Antibody substitutions against a U2A'/phosphoprotein 32 family A domain

An aspartate on a helix, with a phenylalanine and a tyrosine close by, marks the site this antibody Fv faces. The target is a U2A'/phosphoprotein 32 family A C-terminal domain-containing protein from Cucujiformia, possibly just one domain of it. All structures and binding effects here are model predictions, and experiments might show otherwise.

Target sequence: MFFFCFSINKINSLADFQYCKRLEELYIRQNDIRDLNEVVYLQNLSNLKNLWLGENPCSNTEGYRRAVLKALPQLQKLDNIAVTQEELRDAQRNGR

Starting design: VH: QVQLQESGPGLVAPSQSLSITCTVSGFSLSDSFVNWVRQPPGKGLEWLGMIMRGGIVAYNSALKSRLSISKDNSKSQVFLKMNSLHTDDTARYYCARDEDETMAYWGQGTTLTVSS VL: DIVLTQSPASLSASVGETVTITCRASGNIKDALAWYQQKQGKSPQLLVYYADELADGVPSRFSGSGSGTQYSLKINSLQPDDFGSYYCQHHYSYPLTFGGGTKLEIK

Predicted complex (target, then binder):
Amino acid sequence: MFFFCFSINKINSLADFQYCKRLEELYIRQNDIRDLNEVVYLQNLSNLKNLWLGENPCSNTEGYRRAVLKALPQLQKLDNIAVTQEELRDAQRNGR
Amino acid sequence: QVQLQESGPGLVAPSQSLSITCTVSGFSLSDSFVNWVRQPPGKGLEWLGMIMRGGIVAYNSALKSRLSISKDNSKSQVFLKMNSLHTDDTARYYCARDEDETMAYWGQGTTLTVSS
Amino acid sequence: DIVLTQSPASLSASVGETVTITCRASGNIKDALAWYQQKQGKSPQLLVYYADELADGVPSRFSGSGSGTQYSLKINSLQPDDFGSYYCQHHYSYPLTFGGGTKLEIK
């Protein structure tokens, strides 16, 4: 499976997606993911290029975008905003 | 040996609800996705939805307002519920184990007739 | 939703002939196409997945091919047991969808 769209649902965990090794795009906007650490389930999805996780409780976390890009450096787009090399390098530095 | 078996009511009146149970053996529902597919008499296959290991569900877009898929891992059972039945819902209903979003193992199916 | 258009809708052929069935997707599905055989009164059986990979136990006279939006199932040296219906199904994204089917009948 290459593409999932589950936006506007009540999903509270990303754990099911860790087994979808071919996944390139995950749209899960407006769900119930509370813990930003849930993105760790997606770390081994080496083909994952596009994530929409906005409008989840975890997306209100201070430093949300930086934290997601630190965990998921393979992303090319987050919340419909293209990932720049500058912000990716900034997120990978141990400067929080 | 992987096996799936559907059981349902056989005959239901229009406007009522359907409940079909898929009982599985030879694998754990905590390790597999399960699909539901139906086939009207003399017609093709129609995917209804699926349930993932942890309980996330995807539905057929045209039917999702009437469908509910759930499971009980401890009973090795997957449930399909459909509300507001019409005669067009007359079909053979299958459950199938998912492998990489394809269906290698199918139940024998159960026939539902929706008739007054 | 990805729509699969399967052709022909029906086909008559003799034992020993080679037949080809086609499936066209409404968008690029990146080889995520499966083929199923269904004999009358039986459950579907998986033949091919990812366009060209044979499922376990499927005879090598079956072969799948294609890419992008165009896919085919070829049956070489048709056997009596091959008559029935054939369906394509994409596994690119949810919802999964099937083609309309091809009924293969003995001539």
């Amino acid at each position: 499976m290459f593409f999932f769209c589950f936006s506007i649902n009540k999903i509270n965990s990303l754990a099911d997606f860790q087994y979808c090794k071919r996944l390139e795009e995950l749209y899960i906007r407006q769900n119930d993911i509370r813990d930003l650490n849930e993105v760790v389930y997606l770390q081994n999805l080496s083909n994952l290029k596009n994530l929409w996780l906005g409008e989840n409780p975890c997306s209100n976390t201070e430093g949300y975008r930086r934290a997601v890009l630190k965990a998921l450096p393979q992303l090319q787009k987050l919340d419909n905003i293209a990932v720049t090399q500058e912000e990716l390098r900034d997120a990978q530095r141990n400067g929080r | 040996q992987v096996q799936l078996q559907e059981s349902g009511p056989g005959l239901v009146a229009p406007s009522q609800s359907l409940s079909i149970t898929c009982t599985v053996s030879g694998f754990s529902l905590s390790d597999s996705f399960v699909n539901w597919v139906r086939q009207p008499p003399g017609k093709g296959l129609e995917w209804l939805g699926m349930i993932m290991r942890g309980g996330i569900v995807a539905y057929n877009s045209a039917l999702k307002s009437r469908l509910s898929i759930s499971k009980d891992n401890s009973k090795s059972q997957v449930f399909l519920k459909m509300n507001s039945l019409h005669t067009d819902d007359t079909a053979r209903y299958y459950c199938a184990r998912d492998e990489d979003e394809t269906m290698a193992y199918w139940g024998q199916g159960t026939t539902l007739t929706v008739s007054s | 939703d990805i729509v699969l258009t399967q052709s022909p809708a029906s086909l008559s052929a003799s034992v020993g002939e080679t037949v080809t069935i086609t499936c066209r997707a409404s968008g690029n599905i990146k080889d995520a196409l499966a083929w199923y055989q269904q004999k009358q009164g039986k459950s579907p059986q998986l033949l091919v997945y990812y366009a060209d990979e044979l499922a376990d136990g499927v005879p090598s006279r079956f072969s799948g091919s294609g890419s992008g939006t165009q896919y085919s199932l070829k049956i070489n040296s048709l056997q009596p047991d091959d008559f029935g219906s054939y369906y394509c199904q994409h596994h690119y994204s949810y919802p999964l969808t099937f083609g309309g089917g091809t009924k293969l009948e003995i001539k």

Numbering runs sequentially along each chain, and antibody residues are marked VH or VL. VH CDR-H2 meets the target's Phe4, Phe6 and the helix bearing Asp16 and Tyr19, while VL meets its N-terminal residues, Arg22 and Glu24. Each variant is compared with the reference, the best design so far, initially the starting one.

VH R53L, in CDR-H2, is predicted to make the binder less sticky toward the target. Leucine lies against target Tyr19 as arginine does. Elsewhere, VH Asp100 gains a salt bridge to target Arg22, and VL Ala32 loses target Phe2. These changes give no clear cause, but a long, positive side chain may suit the tyrosine ring better.

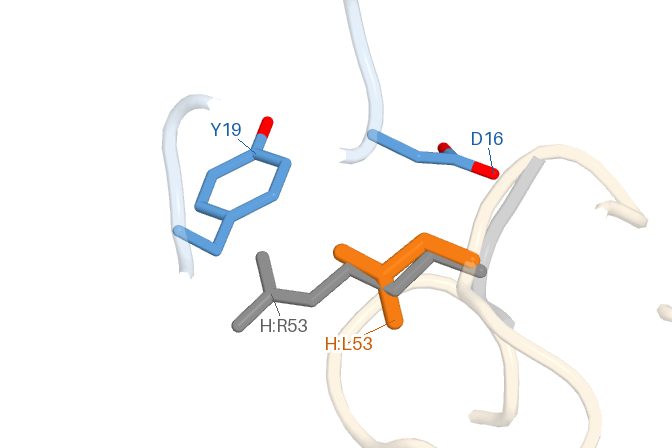
VH R53L beside target Asp16 and Tyr19, with the old side chain gray, the new one orange and target residues blue. Each close-up shows one of several predicted models, with close polar atoms joined by dashes; only those that persist from model to model count as bonds in the text.

Following VL S93A, in CDR-L3, the target is expected to be bound about as well as by the reference. Both side chains rest against target Phe3, so the serine hydroxyl seems dispensable.

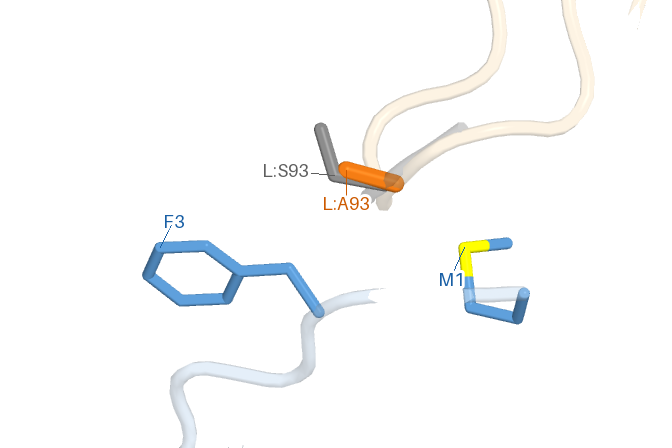
VL S93A with target Met1 and Phe3.

With VH I56F, in CDR-H2, the complex shows severely impaired predicted binding. Isoleucine nestles among target Phe6, Ile11, Asp16 and Phe17, and makes a backbone hydrogen bond with Asp16. With phenylalanine, the binder cannot be placed reliably. The rigid ring is probably too large for this mostly hydrophobic hollow.

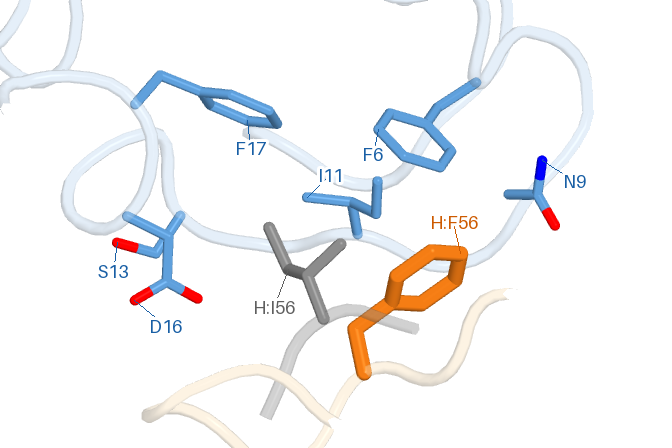
VH I56F with target Phe6, Asn9, Ile11, Ser13, Asp16 and Phe17.

Together, VH F33Y in CDR-H1 and VH G55N in CDR-H2 leave the binder about as sticky in the model. Both positions only graze target Asp16 before and after, and the tyrosine also brushes target Cys20. The added polar groups apparently find no firm partner.

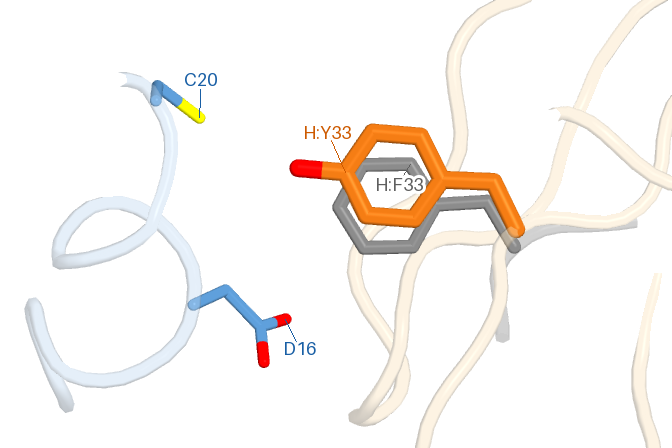
VH F33Y with target Asp16 and Cys20.

After VH G54A and VH A58V, both in CDR-H2, the target is predicted to be held about as well as before. Position 54 keeps its backbone hydrogen bond with target Asp16, and position 58 stays against target Phe6. VH Phe33 now meets target Tyr19, and VH Arg53 adds a backbone hydrogen bond with Asp16, without evident benefit.

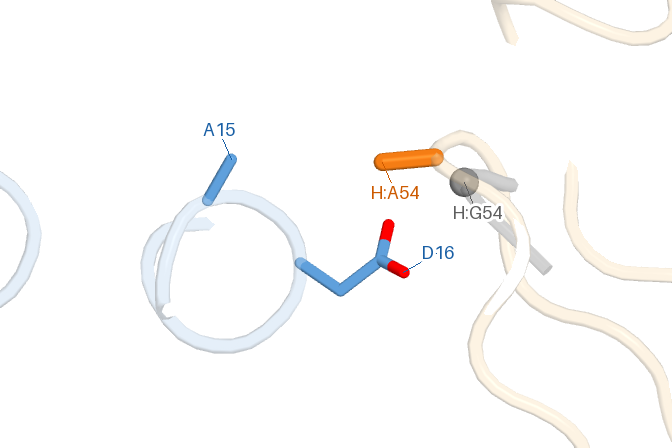
VH G54A with target Ala15 and Asp16.

With VL Y92T, in CDR-L3, computed binding is essentially unchanged. Tyrosine lies against target Phe2 and forms a backbone-to-backbone hydrogen bond with it. Threonine keeps both interactions and extends them to target Phe3. Main-chain pairing needs no particular side chain, which may explain why the ring can go.

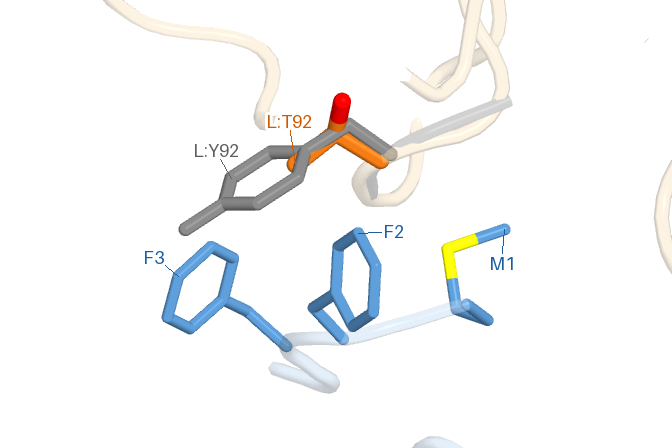
VL Y92T with target Met1, Phe2 and Phe3.

VL Y94L and VL L96Y, both in CDR-L3, together make the binder stickier in the prediction. VL Leu94 keeps the old tyrosine's contacts with target Met1 and Phe4, while VL Tyr96 settles against Met1, which its predecessor only skims. VL Ala32 loses target Phe2. Moving the ring may give a closer fit around the methionine, though neither substitution is tested alone. This variant becomes the reference.

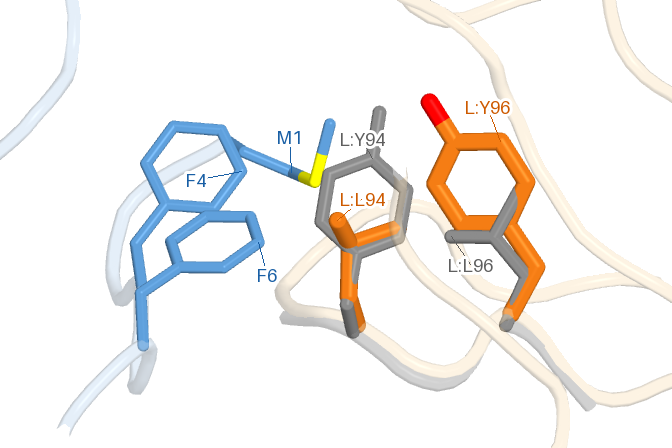
VL Y94L and L96Y with target Met1, Phe4 and Phe6.

Following VH M52I, in CDR-H2, the target is expected to be bound far worse than by the reference. Methionine touches target Phe4, Phe6 and Asp16, whereas isoleucine yields no trustworthy model of the complex. Branching next to the backbone may crowd a space that an unbranched chain can thread.

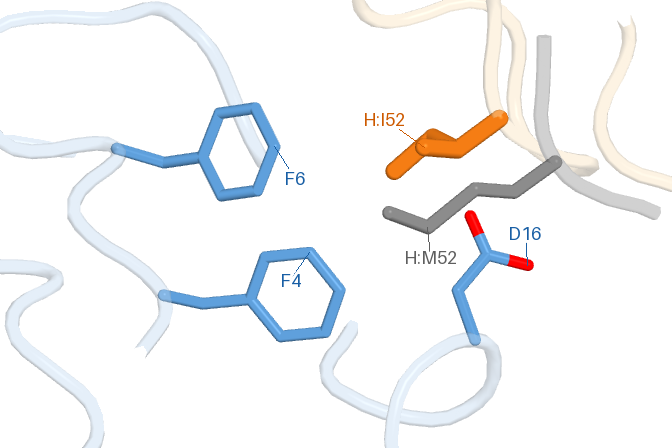
VH M52I with target Phe4, Phe6 and Asp16.

With VH M52L, the complex shows impaired predicted binding. Leucine retains target Asp16 but loses both phenylalanines. Taken with isoleucine, this suggests that hydrophobicity is not enough: methionine's reach and flexibility seem to matter.

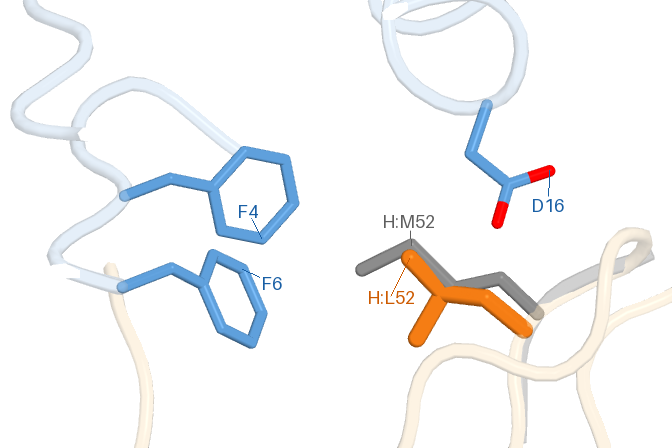
VH M52L with target Phe4, Phe6 and Asp16.

VL Y50N, in CDR-L2, leaves the modelled binder no more or less sticky. Tyrosine lies along target Arg22 and hydrogen bonds to it, while the shorter asparagine hardly reaches it. VH Glu101 gains a salt bridge to that arginine, which may offset the loss.

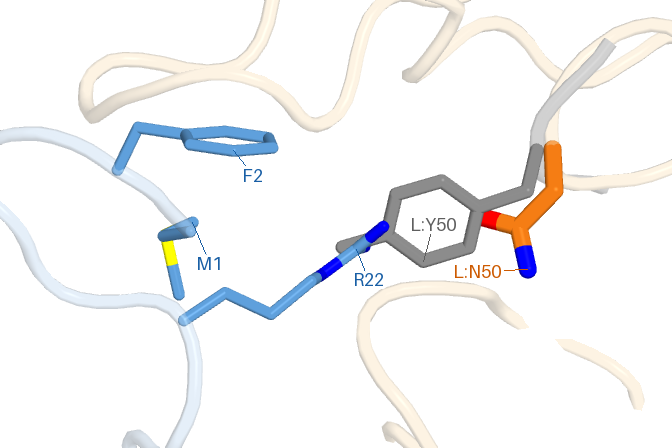
VL Y50N with target Met1, Phe2 and Arg22.

After VH R53K, the target is predicted to be bound about as well as by the reference. Lysine preserves the contact with target Tyr19. Since leucine fares worse here, length or positive charge probably counts, rather than the guanidinium group itself.

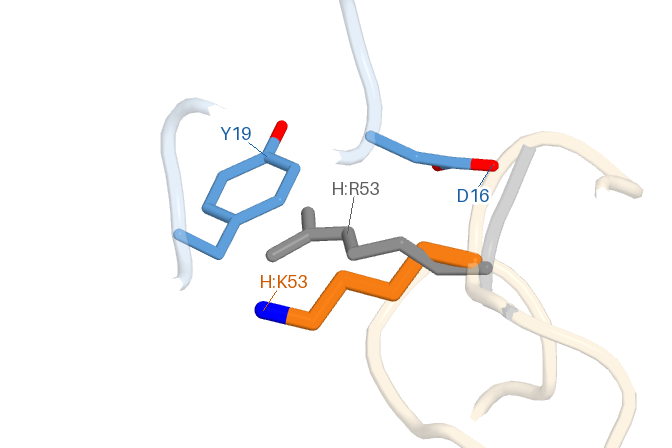
VH R53K with target Asp16 and Tyr19.

With VH M50R, in CDR-H2, computed binding weakens. Methionine only brushes target Met1, and arginine brushes Met1 and Phe4, while VH Met52 loses target Phe6. A bulky charged group beside this hydrophobic patch may disturb its neighbour's fit.

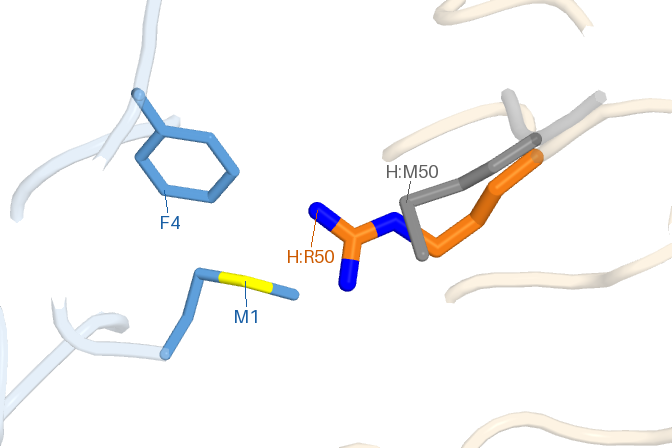
VH M50R with target Met1 and Phe4.

VH G54D leaves predicted stickiness about the same. Aspartate keeps the backbone hydrogen bond with target Asp16 and adds contact with it and target Ala15, but brings like charges together. The VH Phe33 and Arg53 contacts seen in the alanine variant return. Repulsion may cancel the benefit of closer packing.

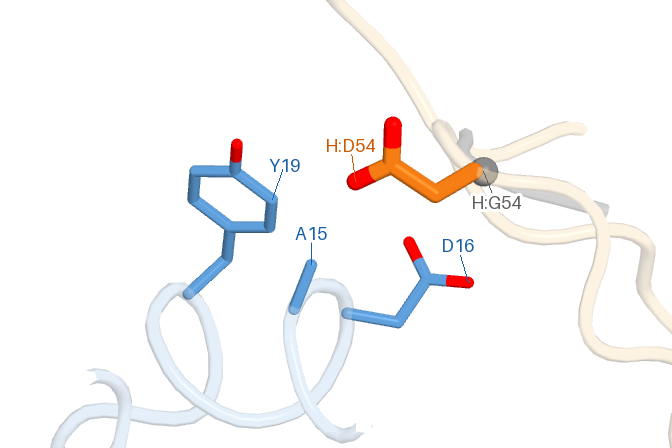
VH G54D with target Ala15, Asp16 and Tyr19.

Following VH R53K together with VL Y96T, the target is expected to be held about as well as by the reference. Lysine again lies against target Tyr19, while threonine gives up lasting contact with target Met1. Because R53K alone is neutral, the ring at VL 96 appears dispensable, which cautions against crediting it for the earlier gain.

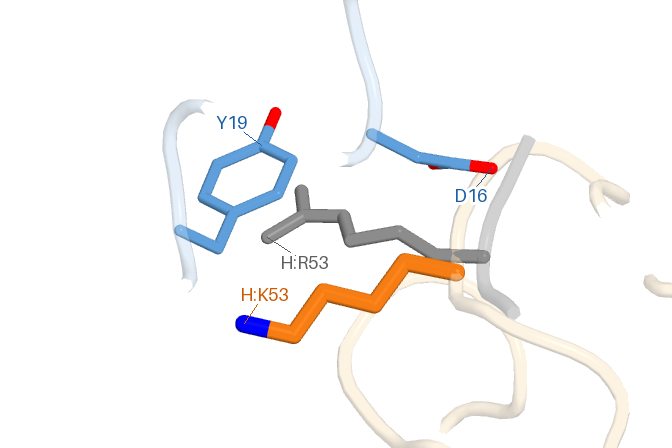
VH R53K with target Asp16 and Tyr19.

With VL H91D, in CDR-L3, the complex shows improved predicted binding. Histidine only skims target Met1, whereas aspartate pairs with it backbone to backbone and forms a salt bridge to target Arg22. VH Glu101 also bridges to Arg22, VL Ala32 regains target Phe2, and VL Tyr50 loses its hydrogen bond to Arg22. Negative charge plausibly suits the surroundings of this arginine. This variant becomes the reference.

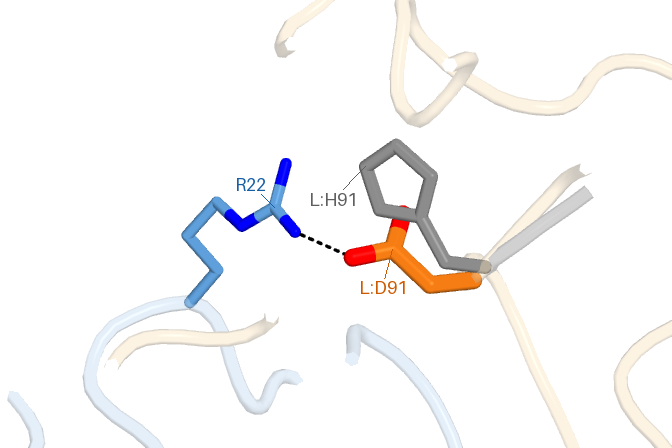
VL H91D with target Arg22.

VH G54H is predicted to make the binder stickier. Histidine keeps glycine's backbone hydrogen bond with target Asp16, lies across target Ala15, Asp16 and Tyr19, and hydrogen bonds to Tyr19. The VH Phe33 and Arg53 contacts appear again, but they also accompany the neutral alanine and aspartate variants. The likelier cause is thus a polar ring that reaches Tyr19 without repelling Asp16. This substitution is kept.

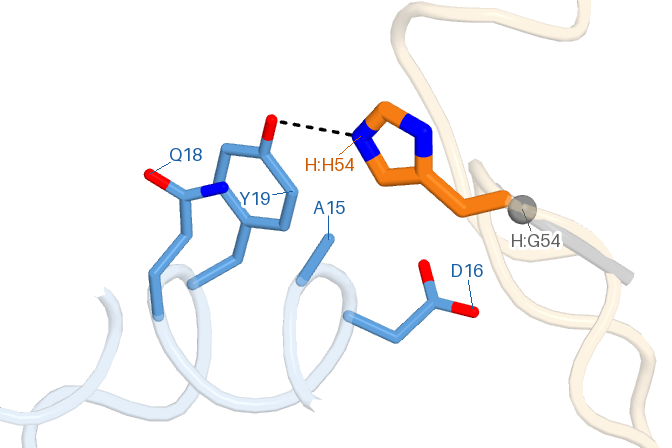
VH G54H with target Ala15, Asp16, Gln18 and Tyr19.

The best design overall carries VH G54H and VL H91D, Y94L and L96Y, and is predicted to bind far better than the start. In its confidently modelled interface, VL Asp91 still pairs with target Met1, but the salt bridge to target Arg22 comes from VH Glu101.

Final design: VH: QVQLQESGPGLVAPSQSLSITCTVSGFSLSDSFVNWVRQPPGKGLEWLGMIMRHGIVAYNSALKSRLSISKDNSKSQVFLKMNSLHTDDTARYYCARDEDETMAYWGQGTTLTVSS VL: DIVLTQSPASLSASVGETVTITCRASGNIKDALAWYQQKQGKSPQLLVYYADELADGVPSRFSGSGSGTQYSLKINSLQPDDFGSYYCQHDYSLPYTFGGGTKLEIK

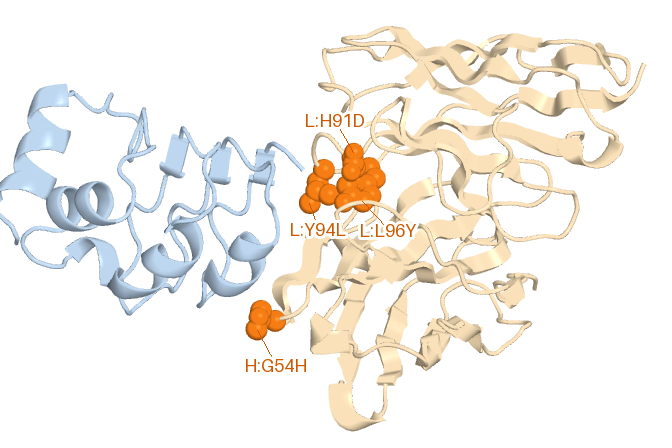
The final complex, with the target pale blue, the binder pale orange and side chains that differ from the start as orange spheres.

Against this target, the predictions favor flexible methionine at VH 52 for target Phe4 and Phe6, and compact isoleucine at VH 56 for the hollow beside them. Along the target helix, they favor backbone hydrogen bonds from CDR-H2 to Asp16, with arginine or lysine at VH 53 and histidine at VH 54 against Tyr19. At the target's N-terminus, they favor main-chain pairing through VL 91 and 92 and the combination of VL Leu94 and Tyr96, with acidic VL Asp91 and VH Glu101 near target Arg22. VL 50, 92 and 93 tolerate smaller side chains. The predictions argue against branched residues at VH 52, an aromatic ring at VH 56, leucine at VH 53 and arginine at VH 50.